# Side-chain replacements in a minibinder against a cyanobacterial peptidase

The target is Peptidase S1 and S6, chymotrypsin/Hap, from Cyanobacteriota.

Target sequence: MAGSVTQWLLPVFSNEFNIECEETTTPKDNLPSDSDNSPQQEPPIEKNSQDEKIKAYARSITVKVFSGDNSGSGVLIKRENNVYQVVTNDHVLIFGRQNQSYKVETPDGQVYPAEVVKLNLGKYDLGVLQFVSEQYYKTASLSPINIPEIGEKVYAVGFSYEADSSVDDGFVFTTGKVDMISDLSFRGGYRIGYSNEVEKGMSGGALLNEEMQVIGLNGRHKYPLWGNPYIFEDGTVASVEKKEEMSKSSWAIPIQTFLNFAPEYISEKNTNISEFH

Starting binder sequence: MSDNPESSFEVQVPEENVERVLLILDGHGFNGAKQTLKEKTPELEIYEREDGDSIYELRIYFKDGIARAVFKKIK

In silico complex, binder last:
Amino acid sequence: MAGSVTQWLLPVFSNEFNIECEETTTPKDNLPSDSDNSPQQEPPIEKNSQDEKIKAYARSITVKVFSGDNSGSGVLIKRENNVYQVVTNDHVLIFGRQNQSYKVETPDGQVYPAEVVKLNLGKYDLGVLQFVSEQYYKTASLSPINIPEIGEKVYAVGFSYEADSSVDDGFVFTTGKVDMISDLSFRGGYRIGYSNEVEKGMSGGALLNEEMQVIGLNGRHKYPLWGNPYIFEDGTVASVEKKEEMSKSSWAIPIQTFLNFAPEYISEKNTNISEFH
Amino acid sequence: MSDNPESSFEVQVPEENVERVLLILDGHGFNGAKQTLKEKTPELEIYEREDGDSIYELRIYFKDGIARAVFKKIK
Repeated sequence: MAGSVTQWLLPVFSNEFNIECEETTTPKDNLPSDSDNSPQQEPPIEKNSQDEKIKAYARSITVKVFSGDNSGSGVLIKRENNVYQVVTNDHVLIFGRQNQSYKVETPDGQVYPAEVVKLNLGKYDLGVLQFVSEQYYKTASLSPINIPEIGEKVYAVGFSYEADSSVDDGFVFTTGKVDMISDLSFRGGYRIGYSNEVEKGMSGGALLNEEMQVIGLNGRHKYPLWGNPYIFEDGTVASVEKKEEMSKSSWAIPIQTFLNFAPEYISEKNTNISEFH
Repeated sequence: MSDNPESSFEVQVPEENVERVLLILDGHGFNGAKQTLKEKTPELEIYEREDGDSIYELRIYFKDGIARAVFKKIK
């Protein structure tokens, strides 16, 4: 066997932290003022408050995932006996597999060593990490709905690992709509197309509905640059016309795909009809 | 481009999971489709991408259900 795979799989990977965001040209948020000092109001407060509520929730369930030299996002999905479990994409986890090196950074900035939970997730671009903590962290409400409707408002969240992403610790919260549903998943389990931008590092973060339920995991950005990205689960390749159409959307794996293989993660919170909030 | 392209890497995945390597590379941020398919056979795919004066190559070897992807700067 020529050379050990281990030797040449080591971390030439330094894909993250490019200075795209030297952009701080416009800091992400309201640089003009802290809302404390400019008590300006007049906008429809309800809408601003709802998006702020969803953003705060989304941040509370989103973690940074460090996998060797690769970085991504994950979603807190379960707590049992001080053991937390985090779902993310398998492609986020690949480079930590060689070094056996995983860490999770929780919303309070604490960093925990983590390990992969051995689950049979089939061919899907999904993985689960676990870590131990006595601190309380909120776990996500997972949507019981199979497939969202085209036109449904959605929020894509995760962490950007740009070199100058010091604003909000790199947390990204974007608004958009479901704009395409693929009848057949393509490789990795991707099926939900949406208009939100997905940035480097947001892989493994949540796609949320207006009810603050996770409906999918982000993992594919628009206009992919390498290879032949749209191969359906039956092995067929999208036509040129279909490929161009699909490339205009970001793509997520439905959370129901995960729950079909791991039903122990189903949460009763997702079925509470009194929670249109 | 970004600082990542000076690096090279090599990784093996099951053939059906080759797109996961591509997802890692998509964070490179090259505008436009400067990717050029140089070769496509059942055993080997070769792609090149230009970024300024640099040229990057992705080679994907397919054998026995395994894809071995090799990425590096070649100029």

Every structure and binding effect described here is computed rather than measured.

## Trial 1: Asn4 to Ile and Asp26 to Asn

With Asn4 to Ile and Asp26 to Asn in place, the binder is predicted to roughly match the starting design, which remains the current lead. Binder loop position 4 makes no lasting target contact in either form. In the binder's helix, Asn26 keeps the hydrogen bonds that Asp26 makes to target His221 and the backbone of Leu225 and Trp226, although the pose shifts. These bonds apparently do not require a negative charge.

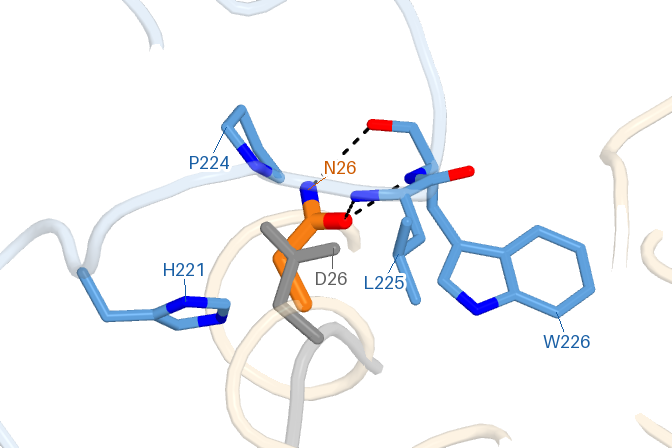
Asp26 to Asn, with the old side chain in gray, the new one in orange, and target His221, Pro224, Leu225 and Trp226 in blue. Each close-up shows one of several predicted models, with close polar atoms joined by dashes; some don't hold up in repeat predictions, and the text doesn't count them.

## Trial 2: Gly32 to Leu and Gln35 to Val

In the variant with Gly32 to Leu and Gln35 to Val, predicted binding is weaker than in the current lead. Binder loop residue Gly32 grazes target Leu225, while strand residue Gln35 rests against target Trp226 and hydrogen-bonds to the Gly227 backbone. The variant cannot be placed reliably. Valine cannot form that hydrogen bond and leucine may crowd the loop, so either could be responsible.

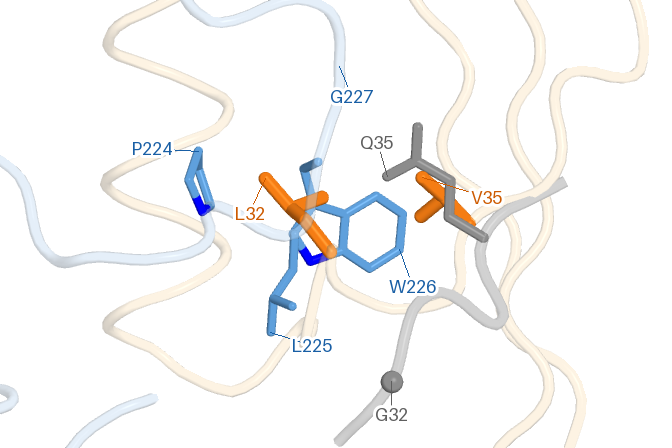
Gly32 to Leu and Gln35 to Val, overlaid on the earlier pose beside target Pro224, Leu225, Trp226 and Gly227.

## Trial 3: Asp26 to Tyr and Gly29 to Trp

Changing Asp26 to Tyr and Gly29 to Trp in the binder is predicted to disfavor binding. Asp26 hydrogen-bonds to the target backbone at Leu225 and Trp226, whereas loop residue Gly29 has no stable contact. No dependable pose emerges for the variant. Since asparagine is tolerated at position 26, that site may need a compact polar group, though the tryptophan could also explain the loss.

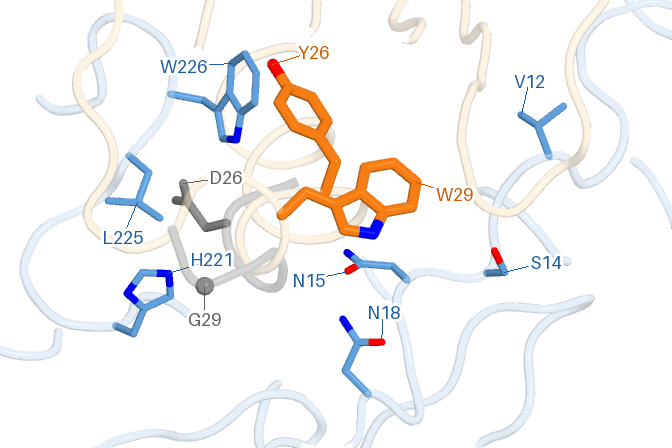
Asp26 to Tyr and Gly29 to Trp, overlaid on the earlier pose with target residues including Asn15, His221, Leu225 and Trp226.

## Trial 4: Glu19 to Phe

With Glu19 to Phe in place, the binder is predicted to underperform the current lead. Glu19, in the binder's helix, lies against target Arg187, and the variant's placement is uncertain. An acidic side chain probably suits this positively charged neighbor better than an uncharged ring does.

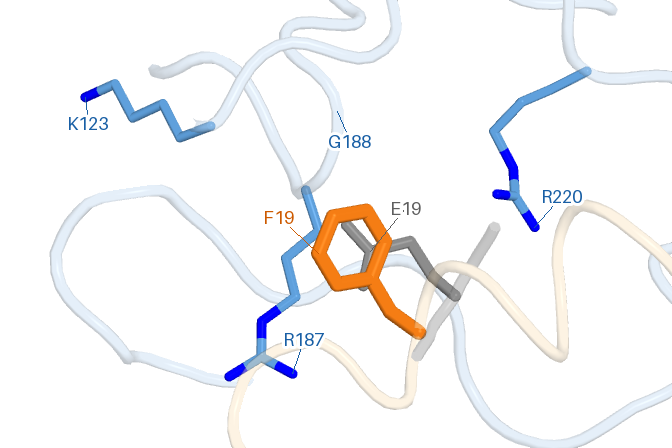
Glu19 to Phe, with target Lys123, Arg187, Gly188 and Arg220.

## Trial 5: Glu6 to Ile and Gly27 to Asp

In the variant with Glu6 to Ile and Gly27 to Asp, predicted binding is far stronger, and it becomes the current lead. Binder helix residue Gly27 only brushes target Lys200 and His221, whereas Asp27 hydrogen-bonds to target His91, Ser203 and His221. In a binder loop, Ile6 reaches target Phe95, where Glu6 had no steady partner.

The pose shifts, and binder Glu19 gains a salt bridge to target Arg220, Leu25 meets target Leu225, and His28 hydrogen-bonds to target Asn70. Some contacts with target Trp226 and Gly227 are lost. A carboxylate among polar groups and a hydrocarbon against an aromatic ring are both plausible gains, but their shares cannot be separated.

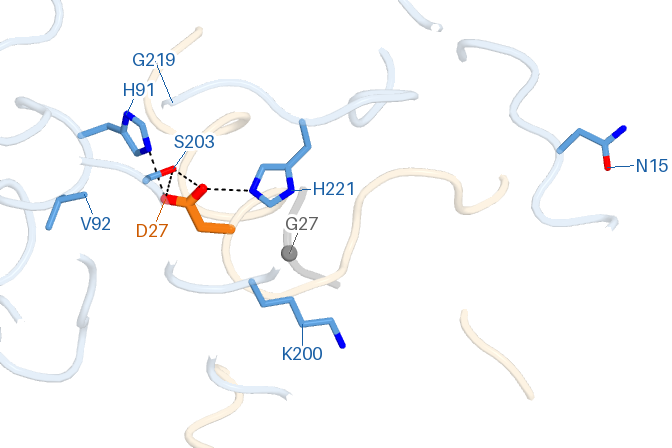
Gly27 to Asp, with target residues including His91, Lys200, Ser203 and His221.

## Trial 6: Arg20 to Val and Leu23 to Phe

Changing Arg20 to Val and Leu23 to Phe within the binder's helix strongly disfavors predicted binding. Arg20 forms a salt bridge with target Asp90 and hydrogen-bonds to the backbone of Lys123 and Tyr124. Binder Leu23 sits against target His91 and Arg220. The variant has no reliable placement. Valine cannot reproduce the arginine's polar bonds, and phenylalanine may be too large for the leucine's site.

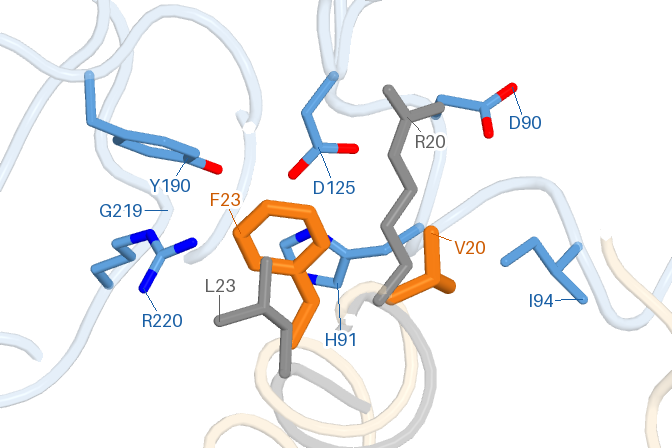
Arg20 to Val and Leu23 to Phe, overlaid on the earlier pose near target Asp90, His91, Asp125 and Arg220.

## Trial 7: Asn31 to Trp and Gln35 to Ile

With Asn31 to Trp and Gln35 to Ile in place, the binder is expected to underperform the current lead. Binder loop residue Asn31 touches target His221 and Pro224 and hydrogen-bonds to the Lys222 backbone, while Trp31 leans on target Leu225 instead. Binder position 35 leaves target Leu225 and Trp226 for Val12. The shifted pose gains contacts near the target's N-terminus, which apparently do not offset losses that include the salt bridge from binder Glu19 to target Arg220.

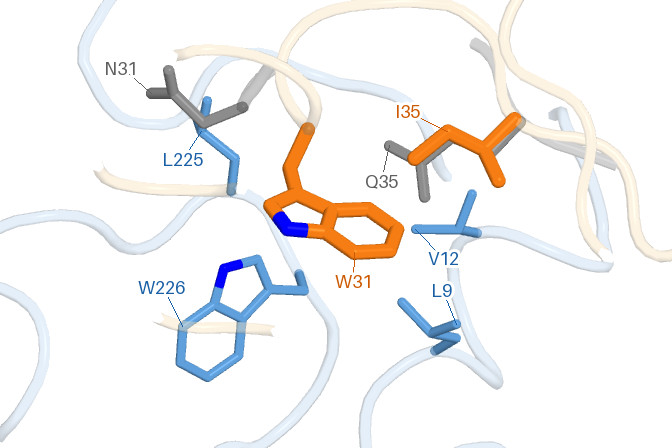
Asn31 to Trp and Gln35 to Ile, with the old binder overlaid on the new pose beside target Leu9, Val12, Leu225 and Trp226.

## Trial 8: Asp27 to Glu and Ala33 to Leu

In the variant with Asp27 to Glu and Ala33 to Leu, modelled binding is far weaker than in the current lead. Binder Asp27 bonds to target His91, Ser203 and His221, while loop residue Ala33 has no persistent contact. The variant's pose is unresolved. Glutamate keeps the charge but may be too long for those hydrogen bonds, although an effect of Leu33 cannot be excluded.

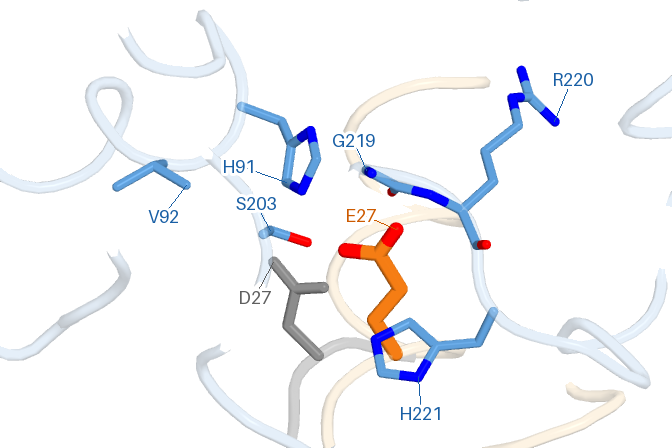
Asp27 to Glu, overlaid on the earlier pose with target residues including His91, Ser203 and His221.

## Trial 9: Arg49 to Glu

Changing Arg49 to Glu in the binder's third strand is predicted to strongly disfavor binding. Arg49 only skims target Leu225 in the current lead, and the variant cannot be positioned with confidence. A carboxylate may be poorly suited to this hydrophobic neighbor, but so slight a contact does not explain the size of the loss.

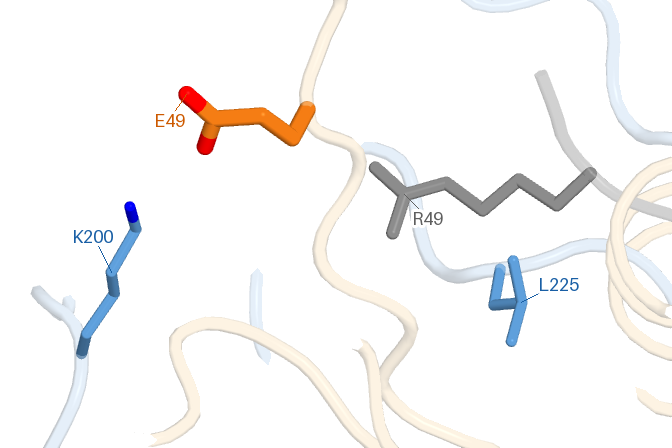
Arg49 to Glu, overlaid on the earlier pose near target Lys200 and Leu225.

## Trial 10: Arg20 to Met and Phe30 to Lys

With Arg20 to Met and Phe30 to Lys in place, the binder is predicted to fall far behind the current lead. No trustworthy pose results. Methionine, like valine, cannot form a salt bridge with target Asp90, so both losses at position 20 fit a need for arginine's charged tip. The lysine may also contribute, since it puts a charge where binder loop residue Phe30 lightly touches target Leu225.

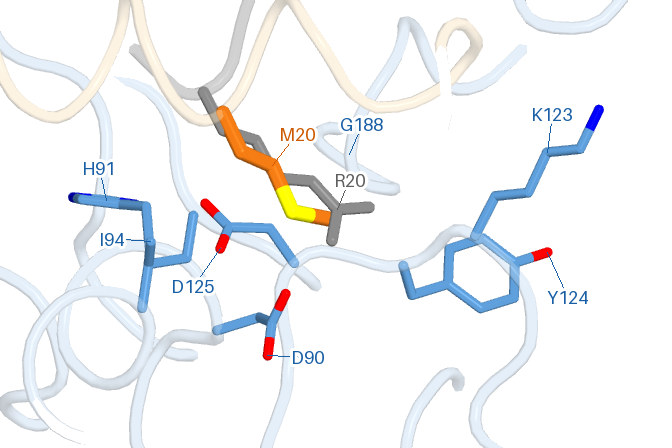
Arg20 to Met, with target residues including Asp90, Lys123, Tyr124 and Asp125.

## Trial 11: Val11 to Ile and Gly29 to Ala

In the variant with Val11 to Ile and Gly29 to Ala, computed binding is far weaker than in the current lead. Val11, in the binder's first strand, nestles against target Ile94 and Phe95, but Ile11 holds no steady contact. Binder Ala29 grazes target Lys200, as Gly29 does, and also His221 and Leu225. The pose shifts, and binder Asp27 loses its hydrogen bond to target His221. Either small addition of bulk may be enough to disturb a close fit.

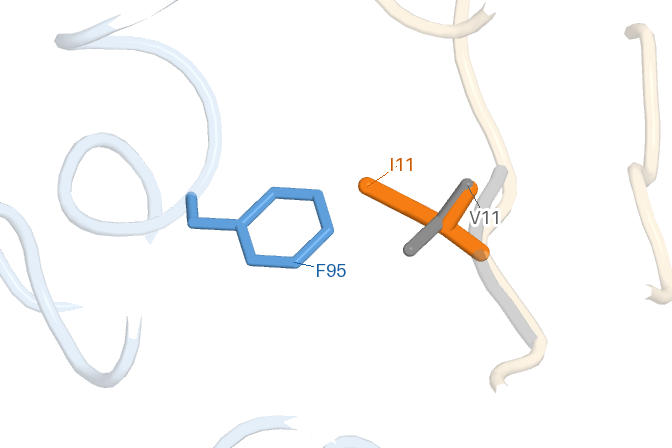
Val11 to Ile, with the old binder overlaid on the new pose beside target Phe95.

## Trial 12: Ile6 to Trp and Glu45 to Leu

Changing Ile6 to Trp and Glu45 to Leu in the binder is expected to disfavor binding. Position 6 leaves target Phe95 for the polar Asp69 and Asn70, plausibly a poorer match for a hydrophobic side chain. Binder strand position 45 trades a marginal contact with target Leu9 for one with Phe13. The shifted pose adds some contacts but separates binder Ile24 from target His91 and binder His28 from target Tyr161. Neither replacement is tested alone.

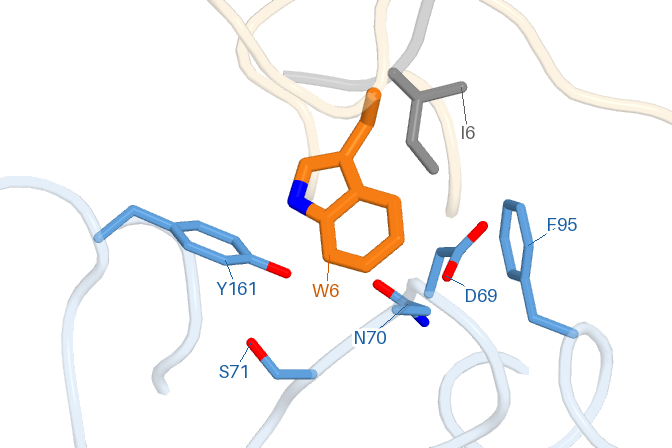
Ile6 to Trp, with target Asp69, Asn70, Ser71, Phe95 and Tyr161.

## Trial 13: Asp51 to Leu

With Asp51 to Leu in place, the binder is predicted to outperform the current lead, and the replacement is carried forward. Neither residue at this position in the binder's third strand makes a stable target contact. The pose shifts, but the contacts do not explain the gain.

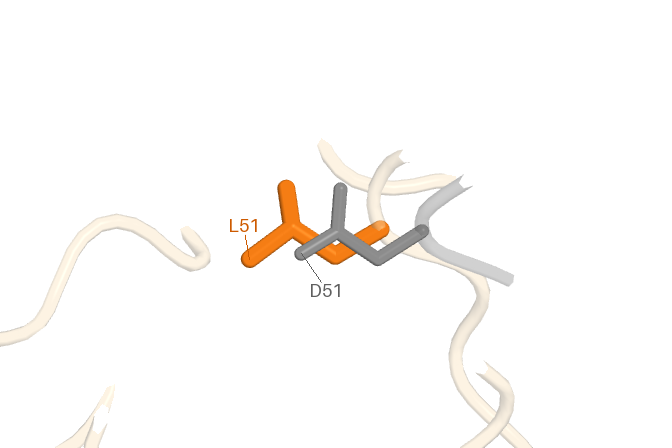
Asp51 to Leu, with no target residue close enough to be drawn.

## Trial 14: Gln35 to Ser and Arg49 to Ile

In the variant with Gln35 to Ser and Arg49 to Ile, predicted binding is stronger than in the current lead, and both replacements are kept. Binder Gln35 only brushes target Leu225, whereas Ser35 rests against target Trp226 in a shifted pose. Binder Ile49 retains the arginine's contact with target Leu225 and adds Trp226. Shorter, uncharged side chains may let the binder's sheet settle against this hydrophobic loop, though neither replacement can be credited individually.

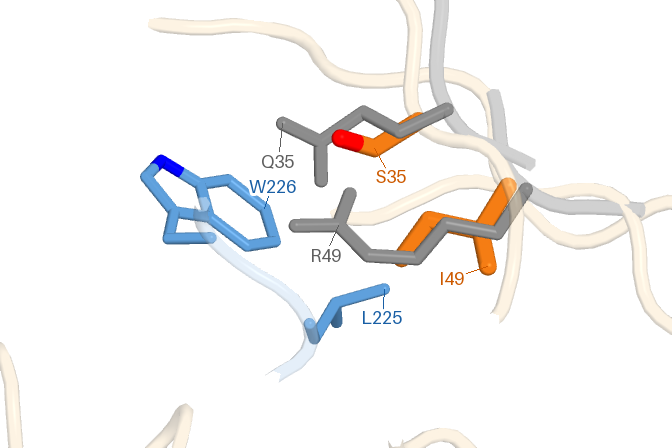
Gln35 to Ser and Arg49 to Ile, with target Leu225 and Trp226.

## Final design and target preferences

The best design overall comes from trial 14 and is predicted to bind far better than the start. It carries Glu6 to Ile, Gly27 to Asp, Gln35 to Ser, Arg49 to Ile and Asp51 to Leu.

Final binder sequence: MSDNPISSFEVQVPEENVERVLLILDDHGFNGAKSTLKEKTPELEIYEIELGDSIYELRIYFKDGIARAVFKKIK

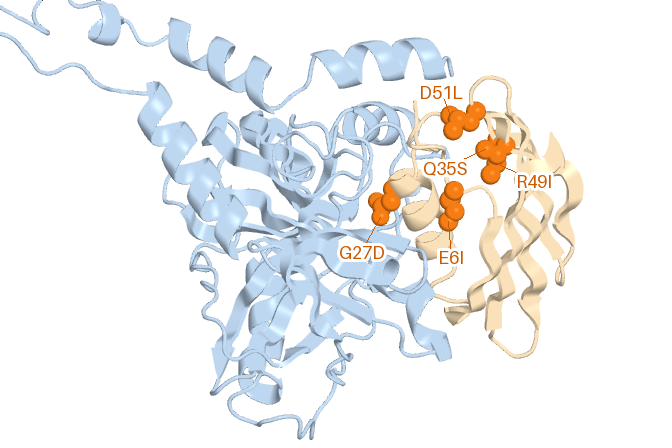
The whole final complex, with the target in pale blue, the binder in pale orange and side chains that differ from the start as orange spheres.

The predictions favor a binder helix with well-matched polar side chains: Glu19 for target Arg187 and Arg220, Arg20 for target Asp90 and nearby backbone, and Asp27 for target His91, Ser203 and His221. At binder position 26, either aspartate or asparagine can bond to the target backbone.

Two hydrophobic patches complete the modelled interface. Target Ile94 and Phe95 take the nonpolar binder residues Ile6, Phe9, Val11, Val13 and Ile24. Target Leu225 and Trp226 take binder Leu22, Leu25, Tyr47 and Ile49, alongside the small Ser35. Leucine is also favored at binder position 51, without direct contact.

The predictions argue most directly against phenylalanine at binder position 19 and glutamate at 49. With less certainty, because the replacements come in pairs, they also disfavor removing Arg20, lengthening Asp27, placing valine or isoleucine at 35, and adding bulk at Ile6, Val11, Leu23, Asp26 or the small loop residues just after the helix.